# Substitutions in a nanobody against a Cro/CI family regulator

The target is a Cro/CI family transcriptional regulator from Neisseriales.

Target sequence: MKKQFVLSYFGGPSRTARAIGIKPPSVHGWPDDIPDSAVGRIVRLRPDAWAAWVGLQCQADEGNPSLQPGNPAGR

Starting nanobody, numbered sequentially along the chain: EVQLQASGGGLVQAGGSLRLSCAASGRTRIYFSRAWFRQAPGKEREFVTAISLVEGRTSYTDSVKGRFTISRDNAKNTVYLEMNSLKPEDTAVYYCATGRSAVTEEEIFYSPDSYWGQGTQVTVSS

Backbone model:
Amino acid sequence: MKKQFVLSYFGGPSRTARAIGIKPPSVHGWPDDIPDSAVGRIVRLRPDAWAAWVGLQCQADEGNPSLQPGNPAGR
Amino acid sequence: EVQLQASGGGLVQAGGSLRLSCAASGRTRIYFSRAWFRQAPGKEREFVTAISLVEGRTSYTDSVKGRFTISRDNAKNTVYLEMNSLKPEDTAVYYCATGRSAVTEEEIFYSPDSYWGQGTQVTVSS
């Protein structure tokens, strides 16, 4: 799960930290692939962000019917 | 590239209703929120409302609460603004914007990653 996606989805480092119950310095220190513990917190606390991430990984084309949960249009 | 098309504006009398549409096309799947802004003649553009396209959370500016309703049709990549009990002060060009965040706060739509459509004119006569 990419740091850039997570920061974009939650609207920045401070909002990300609040969303998953950690401190902002921890978010700032993340590598490009976020720690497994952070992924686990997202899956547990904000499954909407995980669903959006999975949707982006499935297809390159916008509007493709095979898009998964996490498509901006889907539930 | 994502493109946004706002439509449904027009002239109505005070107390009337209108429904605006904001259709998205192009690269839409990386955008997780949609908003309506408005700009009256001689005034700065102001936030009206926003919706998360993932979880459906909404935010409204105080002056439209109870009168305006934002909704979405994800299958059509379209967001609607139902405007009821319209007042002359609602007269403005209404703009649609989209954001990379699922947050519905005004500031996320001013990010360089955000896209804005052309507006649709709403005129409310007394």

All structures and effects on binding here are computed rather than measured, and may be mistaken.

## Step 1: E55T+R100K

Nanobody Glu55, in CDR2, forms a salt bridge with target Arg46 but lies near the like-charged Asp48. In CDR3, Arg100 grazes target Ser8 and Tyr9. Changing them to threonine and lysine is predicted to be very harmful. No reliable pose emerges, and the effects cannot be separated. The starting design remains the running best.

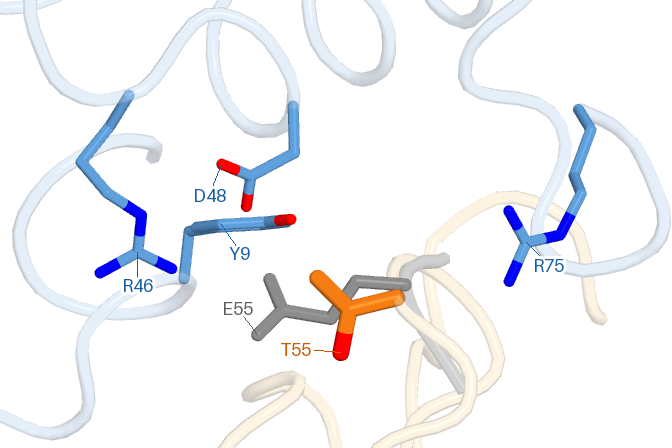
E55T overlaid on the earlier pose, with the old side chain gray, the new one orange, and target Tyr9, Arg46, Asp48 and Arg75 blue. Throughout, dashed lines are the polar contacts of just the one model drawn; the text counts only contacts that most of the models share.

## Step 2: T28H+G56Q+A102I

Nanobody Thr28 in CDR1 has no lasting contact, and Gly56 in CDR2 brushes target Arg75. In CDR3, Ala102 rests against target Tyr9, their backbones hydrogen bonded. The substitutions are predicted to be strongly harmful and are dropped. The pose becomes uncertain, perhaps because branched isoleucine crowds the backbone pairing.

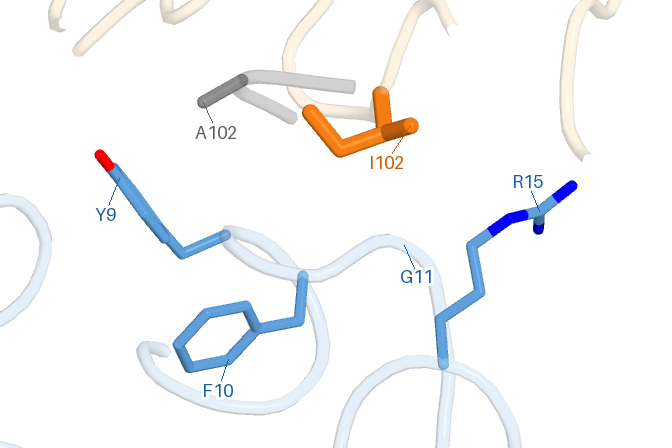
A102I overlaid on the earlier pose, beside target Tyr9, Phe10, Gly11 and Arg15.

## Step 3: Y31F+D113N

Neither Tyr31 in CDR1 nor Asp113 in CDR3 steadily touches the target. Removing the hydroxyl from one and the charge from the other is predicted to be harmless, with no clear gain. The pose shifts, but neither new residue engages the target. The running best is unchanged.

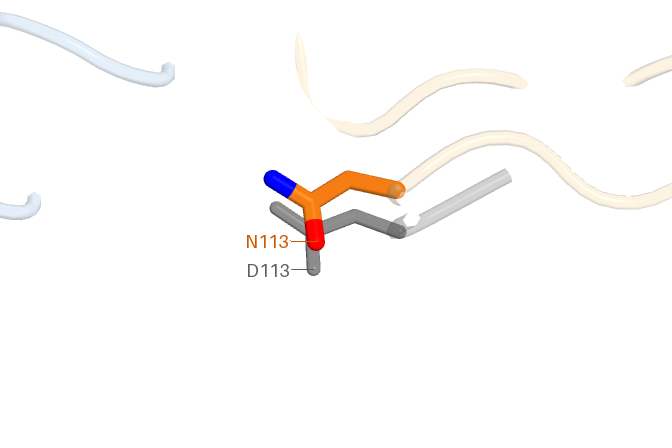
D113N, with no target residue near enough to draw.

## Step 4: I30L+G56L

Ile30 in CDR1 lightly touches target Leu56, while nanobody Gly56 brushes target Arg75. Leucine at both positions is predicted to be harmful and is not kept. Leu30 packs against target Leu56, but the pose shifts, the nanobody's own Leu56 finds no partner, and its Val54 leaves target Asp48. The local gain may cost a better fit in CDR2.

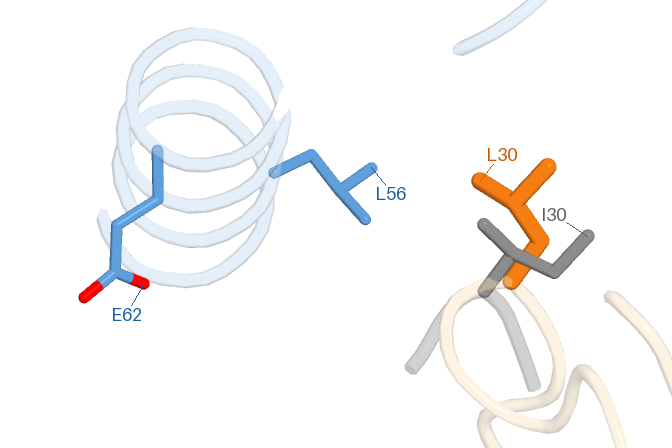
I30L beside target Leu56 and Glu62.

## Step 5: F32K+E107S

Phe32 in CDR1 nestles against target Phe5, Tyr9 and Ala52, and Glu107 in CDR3 forms a salt bridge with target Arg15. This pair is predicted to be severely harmful and is discarded. No dependable pose remains. Either change could be responsible: lysine brings charge to a hydrophobic patch, and serine gives up the salt bridge.

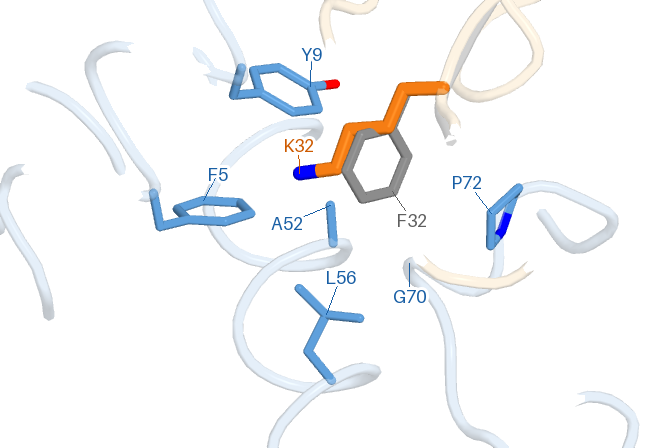
F32K overlaid on the earlier pose, near target Phe5, Tyr9, Ala52 and Leu56.

## Step 6: R29P+Y31L+R100S

Arg29 in CDR1 lies against target Leu56, Gln59 and Leu67, hydrogen bonding to the backbone of Leu56 and Gln59. Nanobody Tyr31 has no steady partner, and Arg100 skims target Ser8 and Tyr9. Predicted to be very harmful, the set is rejected. The pose is unresolved, possibly because proline cannot donate arginine's hydrogen bonds and constrains the loop.

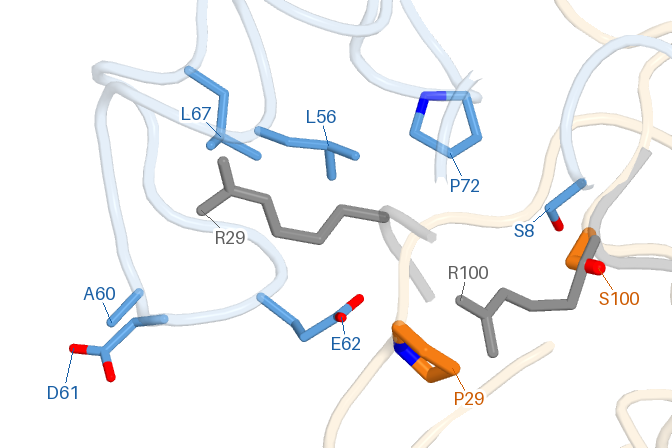
R29P+R100S overlaid on the earlier pose, near target Ser8, Leu56 and Leu67.

## Step 7: E55T+E107D+D113N

Nanobody Glu55 pairs with target Arg46 while close to Asp48. Nanobody Glu107 pairs with target Arg15, and Asp113 in CDR3 lacks a stable contact. The combination is predicted to be helpful and becomes the running best.

In a shifted pose, Thr55 packs against target Asp48, Asp107 keeps the salt bridge, and Asn113 stays free. Nanobody Arg57 also no longer sits near target Arg46. Relief of like-charge repulsion plausibly contributes, though no substitution is isolated. The presence of E55T here points suspicion in step 1 toward R100K.

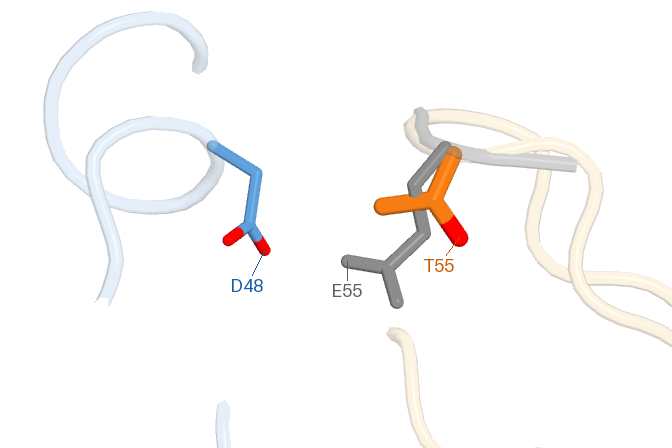
E55T beside target Asp48, with the old nanobody overlaid on the new pose.

## Step 8: R100Y+A102S

Nanobody Arg100 grazes target Ser8 and Tyr9, and nanobody Ala102 pairs backbones with that tyrosine. These substitutions are predicted to be highly harmful and are not retained. Ser102 preserves alanine's contacts, Tyr100 brushes only target Ser8, and a shift brings nanobody Ile30 against target Leu56. The contacts do not explain so large a loss.

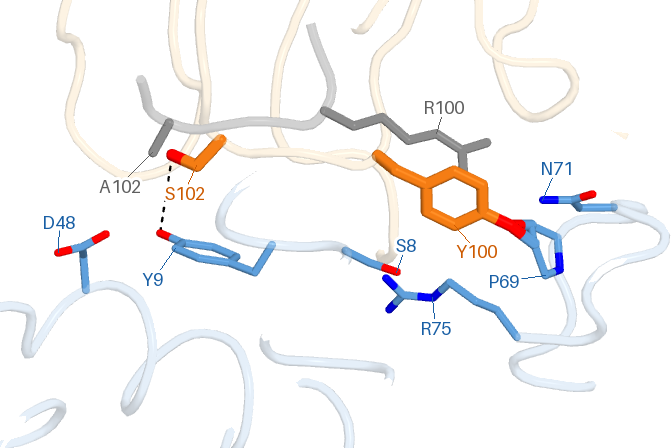
R100Y+A102S near target Ser8, Tyr9 and Asp48.

## Step 9: R29N+F32L

In the running best, Arg29 leans on target Gln59, and nanobody Phe32 covers target Phe5, Tyr9 and Ala52. Shrinking both is predicted to be very harmful, so they stay. The variant has no trustworthy pose, suggesting that CDR1 needs arginine's reach, the aromatic ring, or both.

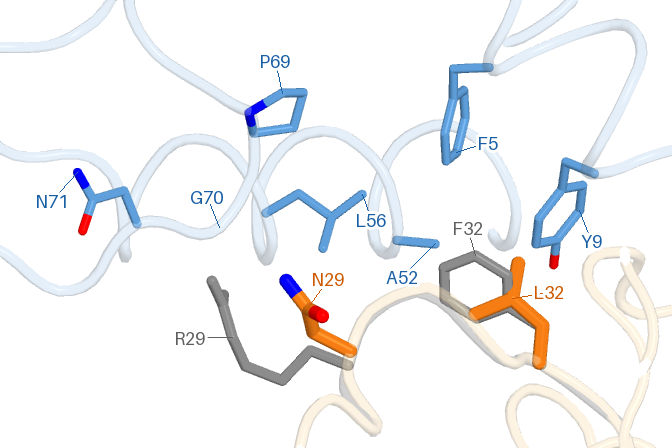
R29N+F32L overlaid on the earlier pose, near target Phe5, Tyr9, Ala52 and Leu56.

## Step 10: R29F+S101N+D107E

Nanobody Arg29 contacts target Gln59. In CDR3, Ser101 hydrogen bonds to the target backbone at Tyr9 and Gly11, and Asp107 pairs with target Arg15. The step is predicted to be strongly harmful and is abandoned, its pose unclear. Glu107 formed the salt bridge in the starting design, so the other substitutions are likelier causes.

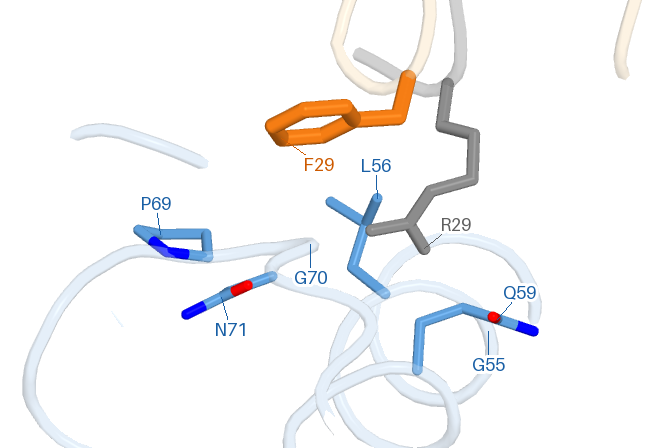
R29F overlaid on the earlier pose, near target Gly55, Leu56 and Gln59.

## Step 11: T55I+D107S+N113I

Nanobody Thr55 rests on target Asp48, Asp107 pairs with target Arg15, and Asn113 has no regular partner. Replacing them is predicted to be severely harmful, and the running best stands. No convincing pose is found. As in step 5, serine removes the charge facing Arg15, a plausible but unisolated cause.

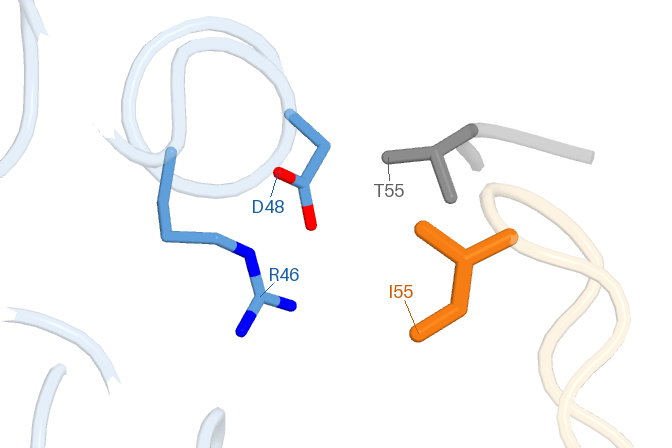
T55I beside target Arg46 and Asp48.

## Step 12: Y31F+R57T+G99S

Tyr31 in CDR1, Arg57 in CDR2 and Gly99 in CDR3 all lack steady target contacts. Together their substitutions are predicted to be helpful, giving a new running best. The new residues also stay clear of the target, but nanobody Ile108 gains packing against target Arg15. The benefit may be indirect, through loop shape.

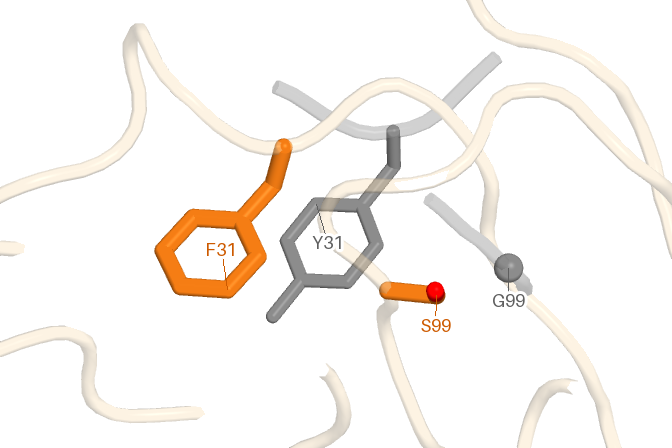
Y31F+G99S, with no target residue close enough to show.

## Step 13: T28I+S101Y+D107E

Nanobody Thr28 has no lasting contact, Ser101 now hydrogen bonds to the backbone of target Ser8 and Tyr9, and Asp107 pairs with target Arg15. This set is predicted to be very harmful and is dropped. The nanobody cannot be placed reliably, perhaps because tyrosine is too bulky for serine's site.

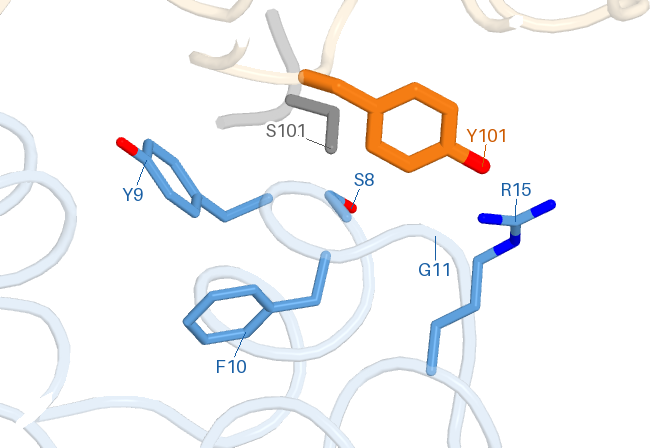
S101Y beside target Ser8, Tyr9, Phe10, Gly11 and Arg15.

## Step 14: I30D+S101E+I108D

Nanobody Ile30 brushes target Leu56. In CDR3, Ser101 bonds to the target backbone, and Ile108 lies against target Gly11 and Arg15. Making all three acidic is predicted to be highly harmful, and none is kept.

The nanobody adopts a different pose. Asp30 has no steady contact, Glu101 meets target Leu7, Pro13 and His28, and Asp108 meets target Gly12, Pro13 and Ser14. New hydrogen bonds to His28 and Ser14 apparently cannot make up for the original fit.

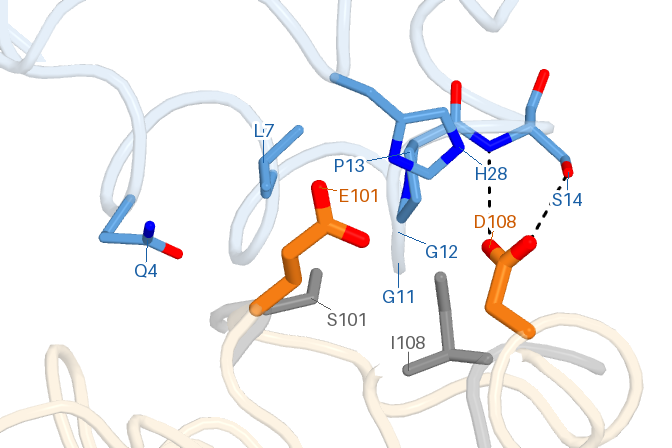
S101E+I108D near target Leu7, Pro13, Ser14 and His28, with the old nanobody overlaid on the new pose.

## Step 15: I30L+R100E+V103I

Nanobody Ile30 and Arg100 only skim the target, whereas Val103 in CDR3 packs against target Phe10 and Arg15. The change is predicted to be strongly harmful and is set aside. With no credible pose, either the charge reversal at 100 or extra bulk at 103 could be the cause, and I30L cannot be excluded.

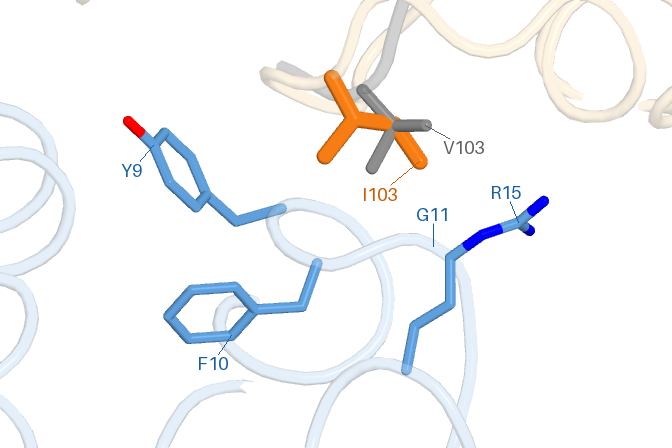
V103I overlaid on the earlier pose, beside target Tyr9, Phe10, Gly11 and Arg15.

## Step 16: I30G+S111G

Nanobody Ile30 grazes target Leu56, and Ser111 in CDR3 has no stable contact. Glycine at both positions is predicted to be helpful and enters the running best. The pose shifts, with Gly30 still grazing Leu56 and Gly111 unengaged. These contacts do not explain the gain, though glycine's backbone freedom may let the loops settle better.

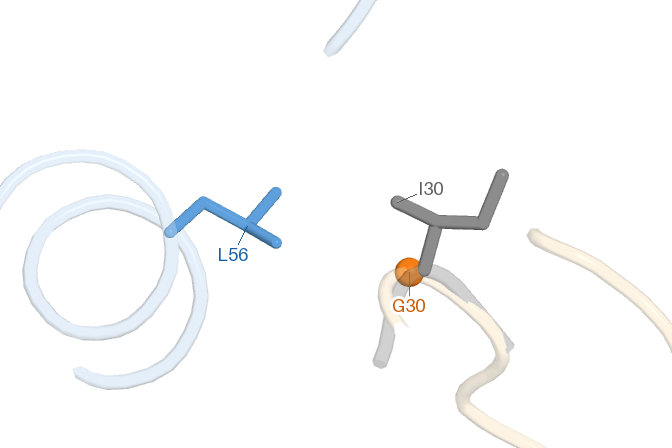
I30G beside target Leu56.

## Step 17: R29V+V54A+R100D

Nanobody Arg29 now packs against and hydrogen bonds to target Leu56 and Gln59. Val54 in CDR2 rests on target Tyr9 and Asp48, and Arg100 in CDR3 skims target Ser8 and Tyr9. Shortening all three is predicted to be very harmful, so the running best holds.

In the shifted pose, Val29 keeps only the packing with Gln59, Ala54 scarcely reaches Tyr9, and Asp100 remains marginal. Nanobody Phe32 also loses its contact with target Leu56. The thinner interface probably contributes to the decline.

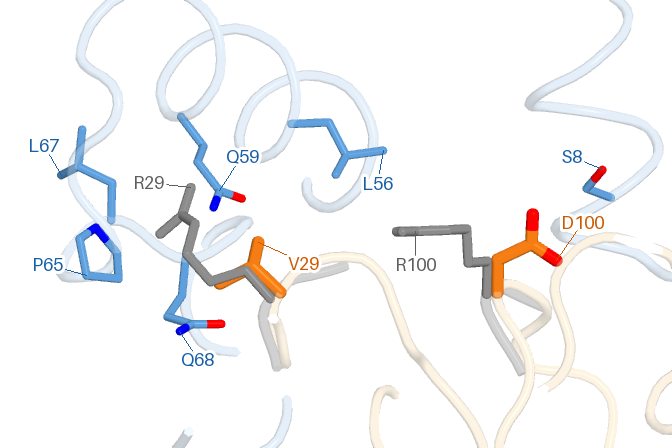
R29V+R100D near target Ser8, Leu56 and Gln59, with the old nanobody overlaid on the new pose.

## Step 18: F32Y+A102F+N113Q

Nanobody Phe32 sits against target Phe5, Tyr9, Ala52 and Leu56. In CDR3, Ala102 pairs with target Tyr9, and Asn113 now brushes target Ser8. Enlarging them is predicted to be severely harmful and is not adopted. The pose is indeterminate. A ring at 102 may obstruct backbone pairing, and a hydroxyl at 32 may suit the hydrophobic patch poorly.

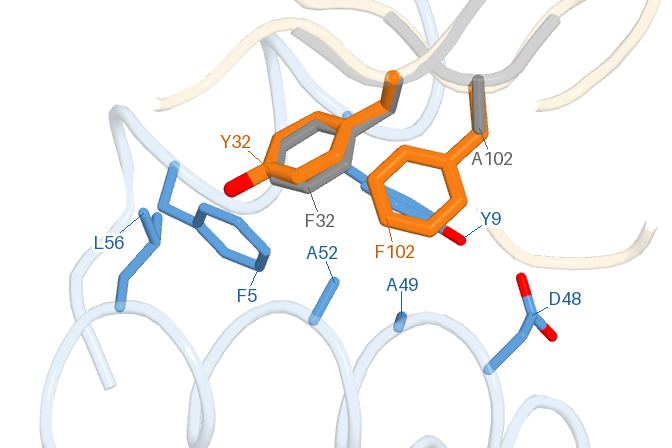
F32Y+A102F overlaid on the earlier pose, near target Phe5, Tyr9, Ala52 and Leu56.

## Step 19: A102F+V103W+E105K

Along CDR3, Ala102 pairs with target Tyr9, Val103 contacts target Phe10 and Arg15, and Glu105 forms a salt bridge with that arginine. The substitutions are predicted to be highly harmful and are discarded. No reliable pose results. Large rings probably crowd this snug stretch, while lysine would repel Arg15.

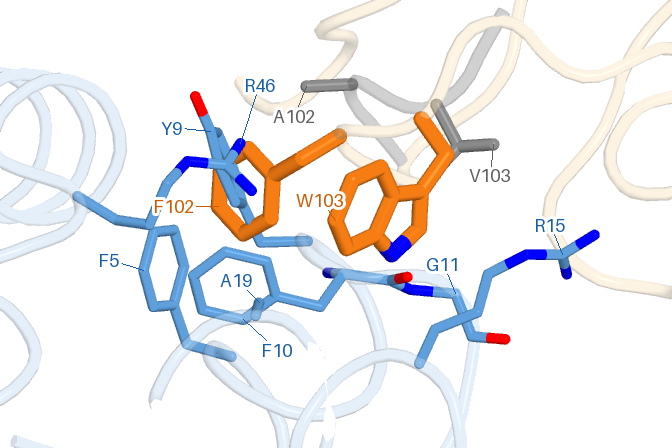
A102F+V103W overlaid on the earlier pose, near target Tyr9, Phe10 and Arg15.

## I30G+Y31F+E55T+R57T+G99S+E107D+S111G+D113N

The best design overall combines steps 7, 12 and 16. It is predicted to be far better than the start, with a confidently modelled interface.

Final sequence: EVQLQASGGGLVQAGGSLRLSCAASGRTRGFFSRAWFRQAPGKEREFVTAISLVTGTTSYTDSVKGRFTISRDNAKNTVYLEMNSLKPEDTAVYYCATSRSAVTEEDIFYGPNSYWGQGTQVTVSS

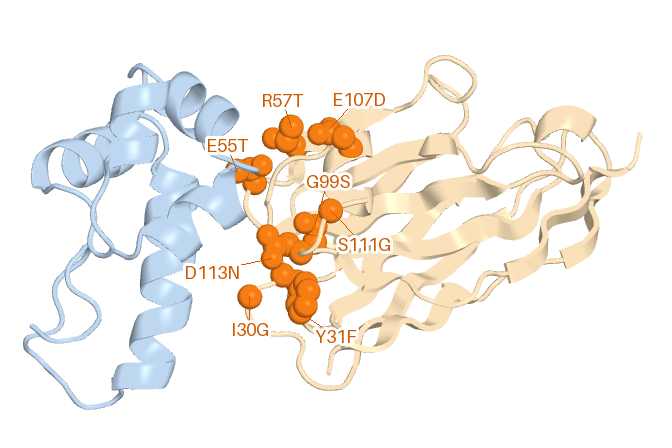
The final complex, with the target pale blue, the nanobody pale orange, and side chains that differ from the start as orange spheres.

## What this target wants from a binder

The predictions favor compact CDR3 side chains along target Ser8 to Phe10: Ser101 for hydrogen bonds, Ala102 for backbone pairing, and Val103 for packing. Around target Arg15 they favor the nanobody's acidic Glu105 and Asp107, with hydrophobic Ile108 alongside.

In CDR1 they favor Phe32 on the patch formed by target Phe5, Tyr9, Ala52 and Leu56, and a long hydrogen bond donor, Arg29, reaching target Leu56 and Gln59. In CDR2, uncharged Val54 and Thr55 suit the surface around target Asp48.

The predictions argue against bulk at nanobody positions 101 to 103, charge at 32, and loss of the acids facing Arg15. Every variant replacing nanobody Arg100 also fares much worse, despite its faint contacts. Because substitutions always come in groups, these preferences remain inferences. The predicted gains come from keeping the central contacts while adjusting charge and loop residues around them.